# Minibinder variants against a Microbacterium TfoX N-terminal domain

The target is a TfoX N-terminal domain-containing protein from Microbacterium.

Target sequence: MGPDARTVFDDIAAEYMMLPGVDIGPMFGSEGLRIRGKVFAFLGYRSGLIAKLPEERVTALERTGRAERMTMRGRAMREWVFAGPDALDLWPDIVAEAYAFVDRITPR

Starting binder sequence: DEDGGFFSLEELRVFASIALAENGGKISSEFLAAGARQLLRVVEREGLITKEEAERLYEILSKDLEAFLRFMDRMEEELERRRQ

Modelled complex:
Amino acid sequence: MGPDARTVFDDIAAEYMMLPGVDIGPMFGSEGLRIRGKVFAFLGYRSGLIAKLPEERVTALERTGRAERMTMRGRAMREWVFAGPDALDLWPDIVAEAYAFVDRITPR
Amino acid sequence: DEDGGFFSLEELRVFASIALAENGGKISSEFLAAGARQLLRVVEREGLITKEEAERLYEILSKDLEAFLRFMDRMEEELERRRQ
């Protein structure tokens, strides 16, 4: 059996935890990867990766058919993407992009 | 921190919505209170509610995730209306 979503996410997270300012911190009922206190990626329900990206990147990923723009309570999120466990190969790149984006927009 | 304004409105909507959908509304009271303070600070600043209204709403929203999300939905709709 190949690695499950939790294992893949935890392995990715361990790499980022070595970077200055990165930790795992609480968010509404679960935990997420944070850079200077701002969440950039977490494992959500349906065992999917949820990550914050520039709106144009969310749109581009959605168009590949391999990821979805998050829609919550009938509202499409501008800057949040969902990538399910059937797209585990995309997760390292998505997390890297999310880290860079949130790091860039988060004041020191 | 919890009170320090670490969450944008979009972040609050994402995190709270997932908490409601995934955990049946089970959420750290610490985080719900921080989110409520942040949400109410923003909507008061935009002139959608008075300071007195914000104080009363805090007691409701800091304890009820579903009420928090419904209020957030309404405030987002109103802010969108003002941009039109």

All structures and binding changes here come from a model's predictions for each variant, and none is measured.

## Round 1: S17V

The verdict on S17V is reduced predicted binding, so the starting design remains the incumbent. Ser17, in binder helix 1, rests against target Met72. With valine, the model cannot place the binder reliably, leaving no new contacts to inspect. A nonpolar group might seem suited to methionine, but valine's branched side chain may crowd a spot where serine fits.

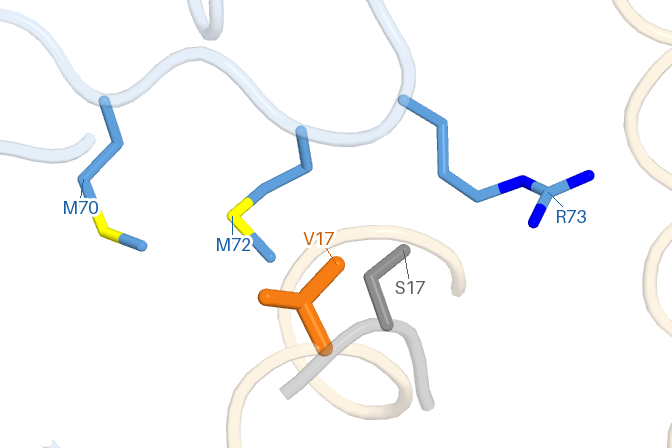
S17V overlaid on the earlier pose, with the old side chain in gray, the new one in orange, and target Met70, Met72 and Arg73 in blue. These views use one predicted model apiece and draw its polar contacts as dashes; the text counts only contacts that most of the models share.

## Round 2: A16F

The binder bearing A16F is predicted to stick to the target better than the incumbent, and replaces it. Both alanine and phenylalanine at this helix 1 position touch Phe28 in a target loop, but the ring probably buries more of that aromatic side chain. Elsewhere, binder Phe7, Val14 and Ala34 gain contacts with target Met27, Met70 and Phe28, respectively, while binder Phe15 loses target Trp80.

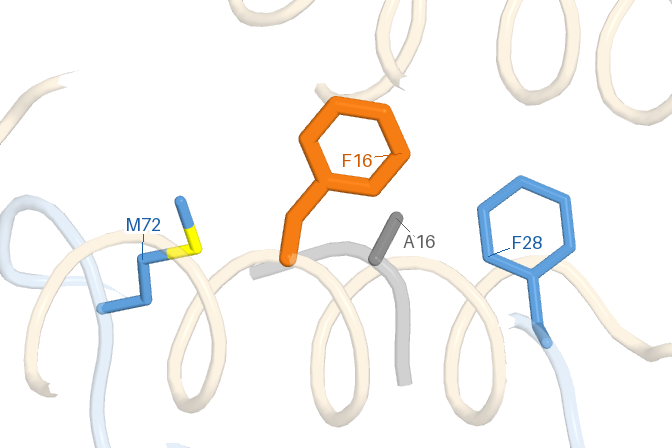
A16F with target Phe28 and Met72.

## Round 3: E10W

E10W in the binder is expected to lower affinity sharply and is dropped. Glu10, in helix 1, lies against target Met77, Arg78 and Trp80 and hydrogen-bonds to the backbone of Arg78 and Glu79, despite the latter's negative charge. The tryptophan variant has no dependable bound model. Its bulky ring cannot accept hydrogen bonds as a carboxylate does, which may cost the binder an anchor.

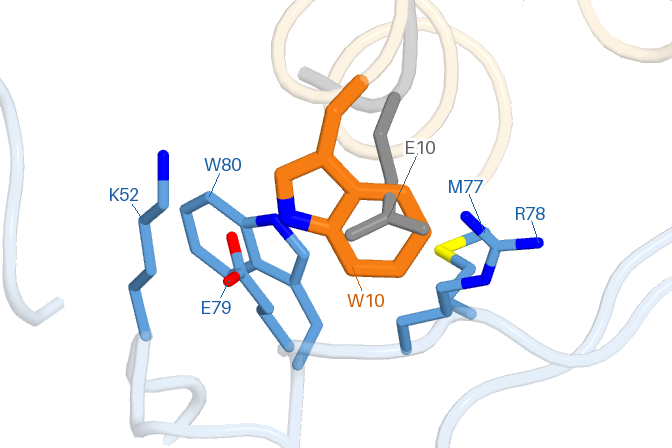
E10W overlaid on the earlier pose, with target Lys52 and Met77 through Trp80.

## Round 4: F7Y, F15Y and F31E

Together, F7Y, F15Y and F31E render the binder far less potent in predicted binding, and none is kept. In the incumbent, loop residue Phe7 and helix 1 residue Phe15 both touch target Met27 and Phe28, while Phe31 reaches Phe28 from helix 2. The variant finds no convincing placement. Each mutation adds polarity around a hydrophobic patch, a plausible cause, but this round cannot apportion the blame.

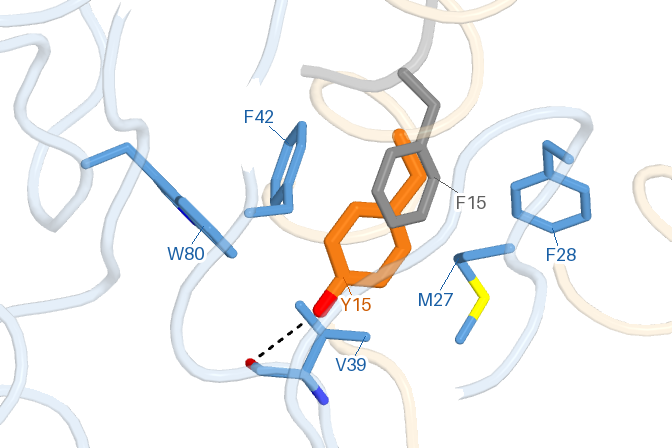
F15Y with target Met27, Phe28, Val39, Phe42 and Trp80.

## Round 5: E10M

Following E10M, the binder is predicted to bind much more weakly, so Glu10 stays. Methionine is flexible and closer to glutamate in size, yet the model again fails to settle on a complex. Bulk alone therefore seems unlikely to explain round 3. Both replacements lack the carboxylate that presumably holds the backbone of target Arg78 and Glu79.

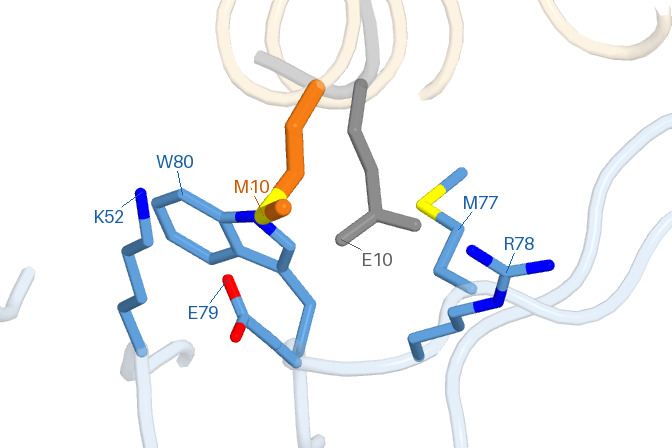
E10M overlaid on the earlier pose, with target Lys52 and Met77 through Trp80.

## Round 6: F31W

The F31W variant's computed affinity decreases, and the incumbent stands. Tryptophan in helix 2 still meets target Phe28, but binder Phe7, Glu10 and Glu11 lose their packing against target Met27, Arg78 and Trp80, respectively. Binder Glu10 gains a salt bridge to target Lys52, and the Met72 residues of the two chains come together. The larger ring may nudge the whole interface into a poorer fit.

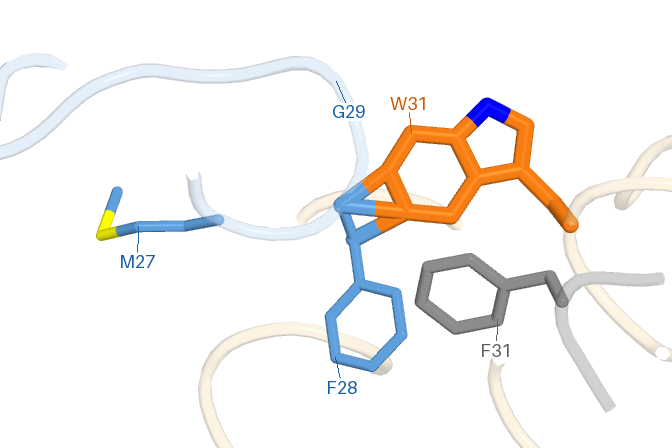
F31W with target Met27, Phe28 and Gly29.

## Round 7: R13Q

The verdict on R13Q is improved predicted binding, and it joins A16F in the incumbent. Arg13, in helix 1, lies against target Met72, Arg75 and Met77, bringing two positive charges close together. Glutamine keeps the Met77 contact and hydrogen-bonds to target Arg73.

Relief of repulsion may help in this setting, though the neighbours also rearrange. Binder Phe15, Ser17 and Ile18 gain target Trp80, Arg73 and Met72, respectively, while binder Ile18 loses target Ile50 and binder Ala34 loses target Phe28.

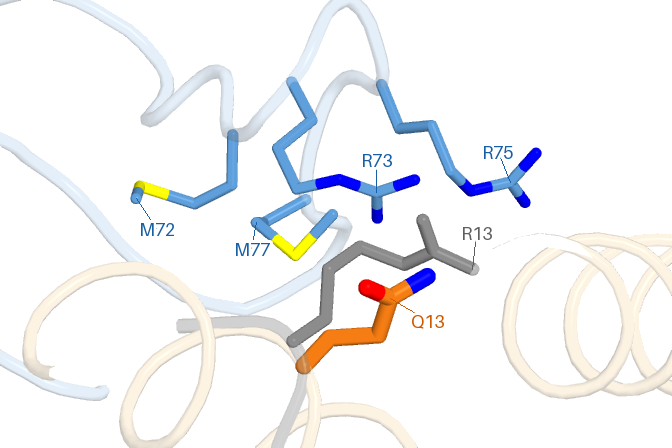
R13Q with target Met72, Arg73, Arg75 and Met77.

## Round 8: F6D

The binder bearing F6D is predicted to stick about as well as the incumbent, which is retained. This binder loop position hydrogen-bonds to target Lys38 through its backbone before and after, which probably explains why such different side chains are tolerated. Among the shifts elsewhere, binder Glu80 gains a salt bridge to target Arg75, and binder Gln13 loses its hydrogen bond to target Arg73.

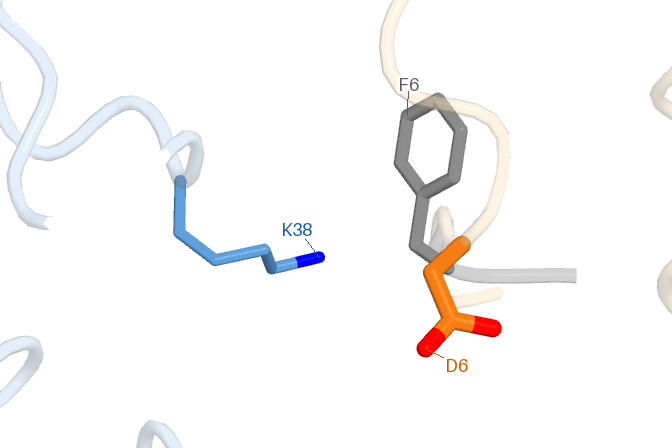
F6D with target Lys38.

## Round 9: I18V

I18V in the binder is expected to leave affinity essentially intact and is not adopted in this round. Ile18, in helix 1, touches target Phe42, Tyr45 and Met72. The shorter valine gives up Met72 but keeps both aromatic strand residues, and binder Val14 now reaches Phe42 too. Binder Gln13 and Ser17 lose their contacts with target Arg73. The gains and losses appear to balance.

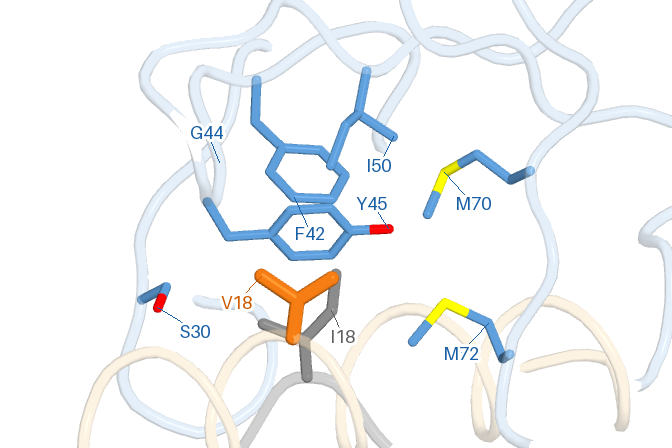
I18V with target residues including Phe42, Tyr45, Ile50 and Met72.

## Round 10: F7Y, Q13R and I18V

In combination, F7Y, Q13R and I18V render the binder more potent in predicted binding, and all three enter the incumbent alongside A16F. Tyr7 preserves the binder loop's contact with target Phe28. The restored Arg13 trades the hydrogen bond to target Arg73 for one to the backbone of Arg75, and lies along Met72 and Met77. Val18 again keeps target Phe42 and Tyr45, which also gain contacts from binder Val14 and Ala21, respectively.

No single mutation can take the credit. I18V alone is neutral, and arginine trails glutamine in round 7, so the preference at position 13 may depend on its surroundings. Here the backbone hydrogen bond could offset the repulsion from target Arg75.

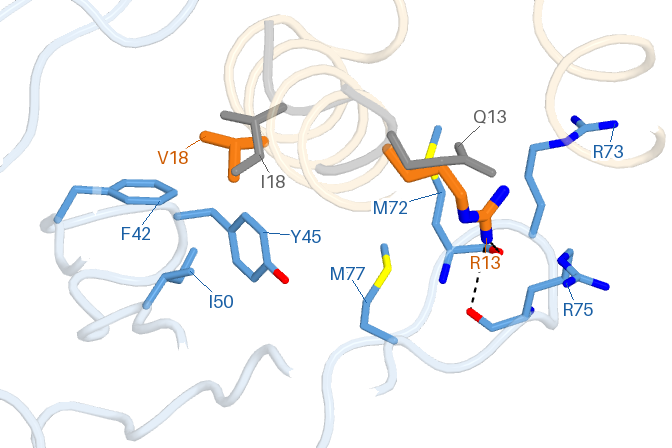
I18V and Q13R with target Phe42, Tyr45, Ile50, Met72, Arg73, Arg75 and Met77.

## Round 11: F31E

Following F31E, the binder is predicted to bind far more weakly, and Phe31 stays. The helix 2 ring rests on target Phe28, whereas glutamate only grazes Phe28 and Gly29. Binder Arg13 also ends up near the positive charge of target Arg73. The likely cost is the loss of aromatic packing, with a charge left beside a nonpolar surface. F31E could thus account for much of round 4, although that does not clear F15Y.

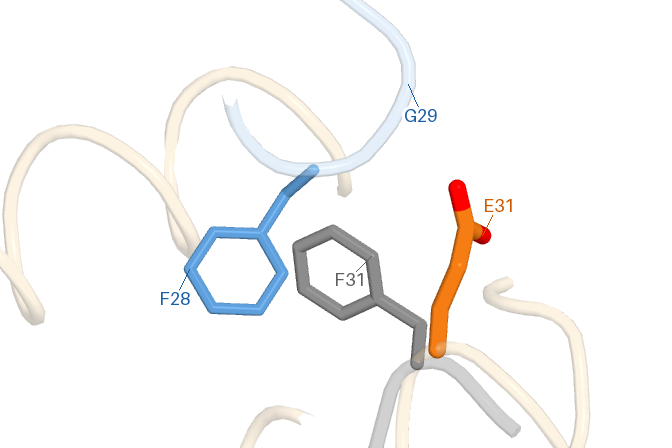
F31E with target Phe28 and Gly29.

## Round 12: F31V

The F31V variant's modelled affinity decreases, so it is set aside. Valine maintains contact with target Phe28, and binder Glu22 gains a hydrogen bond to target Ser30. A small aliphatic group probably covers Phe28 less well than a ring does. Taken with the tryptophan and glutamate results, this suggests that position 31 is sensitive to both size and polarity.

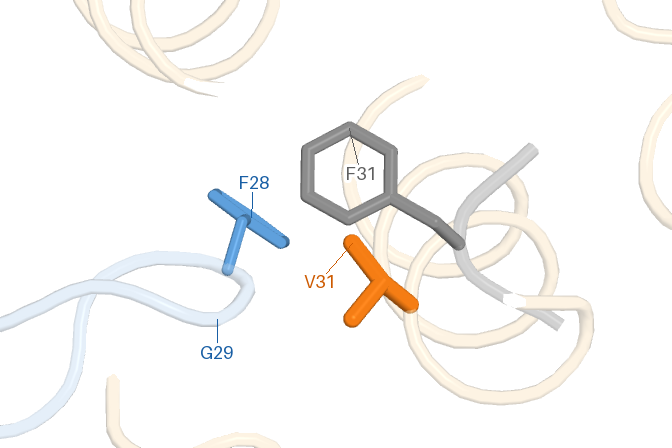
F31V with target Phe28 and Gly29.

## Round 13: E22D

The verdict on E22D is roughly unchanged predicted binding, and the incumbent keeps Glu22. This helix 1 glutamate leans on target Tyr45, which the shorter aspartate hardly reaches. Binder Arg83 meanwhile picks up target Arg78. Either the contact from position 22 contributes little, or the new one compensates for it.

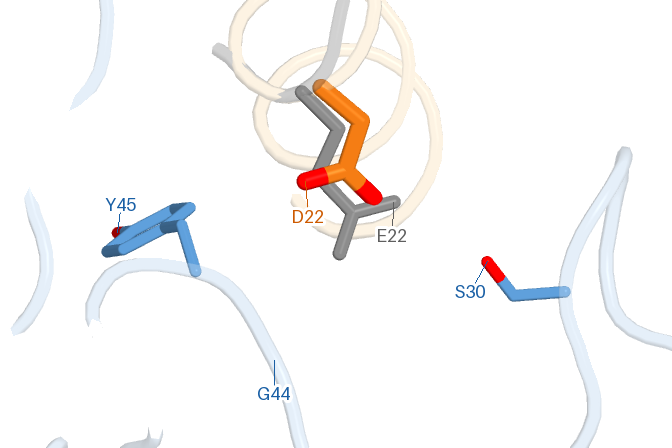
E22D with target Ser30, Gly44 and Tyr45.

## Round 14: F6E, E10Q and G35V

The binder bearing F6E, E10Q and G35V is predicted to stick far worse than the incumbent, and all three are dropped. Loop position 6 only brushes target Lys38, before and after. Gln10 makes no lasting contact, giving up glutamate's packing and hydrogen bonds along target Met77 through Trp80. In helix 2, Val35 presses on target Phe28 where glycine scarcely reaches it, while binder Phe16 loses that ring.

Losing the Glu10 carboxylate fits the earlier results, but valine may also displace Phe16, and these effects cannot be separated.

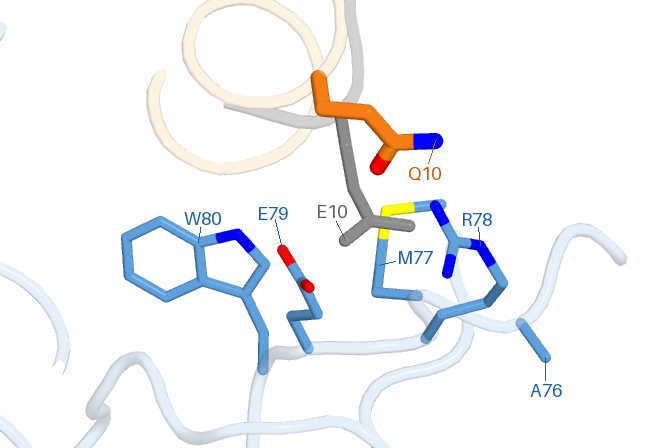
E10Q with target Ala76 through Trp80.

## Round 15: Q38H

Q38H in the binder is expected to leave affinity about where it is, and is not carried forward. Glutamine and histidine at this helix 2 position both lie against target Phe28, with no contacts changing elsewhere. The two polar side chains seem to offer similar cover.

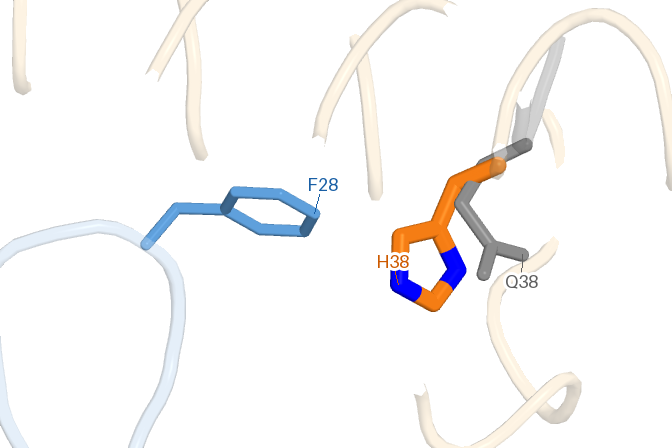
Q38H with target Phe28.

## Round 16: E10K

E10K renders the binder far less potent in predicted binding, and the incumbent holds. Reversing the charge might look attractive beside target Glu79, but no trustworthy complex emerges. Lysine cannot accept hydrogen bonds, so glutamate's grip on the backbone of target Arg78 and Glu79 probably matters more than the neighbouring charge.

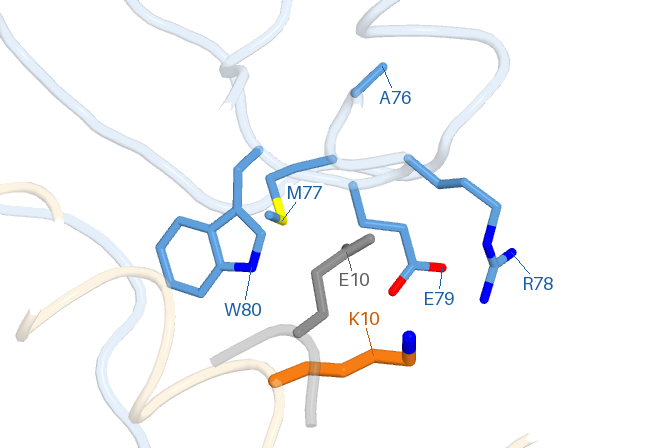
E10K with target Ala76 through Trp80.

## The overall best design

The round 10 variant ranks highest, with far better predicted binding than the start. It carries F7Y, A16F and I18V, with position 13 back at arginine.

Final binder sequence: DEDGGFYSLEELRVFFSVALAENGGKISSEFLAAGARQLLRVVEREGLITKEEAERLYEILSKDLEAFLRFMDRMEEELERRRQ

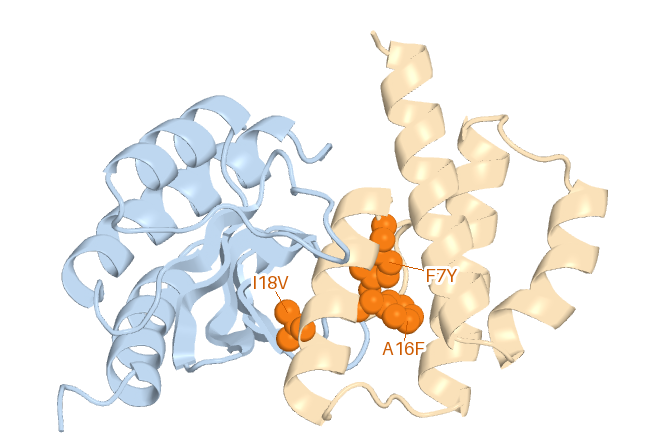
The whole final complex, with the target in pale blue, the binder in pale orange and the side chains that differ from the start as orange spheres.

## What this target wants from a binder

The predictions favor glutamate at binder position 10, hydrogen-bonded to the backbone of target Arg78 and Glu79. They also favor an aromatic cluster around target Phe28, formed by binder Tyr7, Phe15, Phe16 and Phe31. Single mutations support phenylalanine at 16 and 31, while the evidence for 7 and 15 is less direct.

Along helix 1, the best model places compact nonpolar Val14, Val18 and Ala21 over the target surface around Phe42 and Tyr45, with small Ser17 against target Met72. Position 13 suits a long polar side chain, glutamine or arginine depending on context. Binder Glu11 pairs with target Lys38, and Glu66, Asp73, Glu77 and Glu80 of helix 4 pair with target Arg73 or Arg75, though none of these acids is tested by mutation. Positions 6, 22 and 38 tolerate the single changes tried.

The predictions argue against removing the Glu10 carboxylate merely because a like charge is nearby, against valine at 17, and against a charged, smaller or larger replacement for Phe31.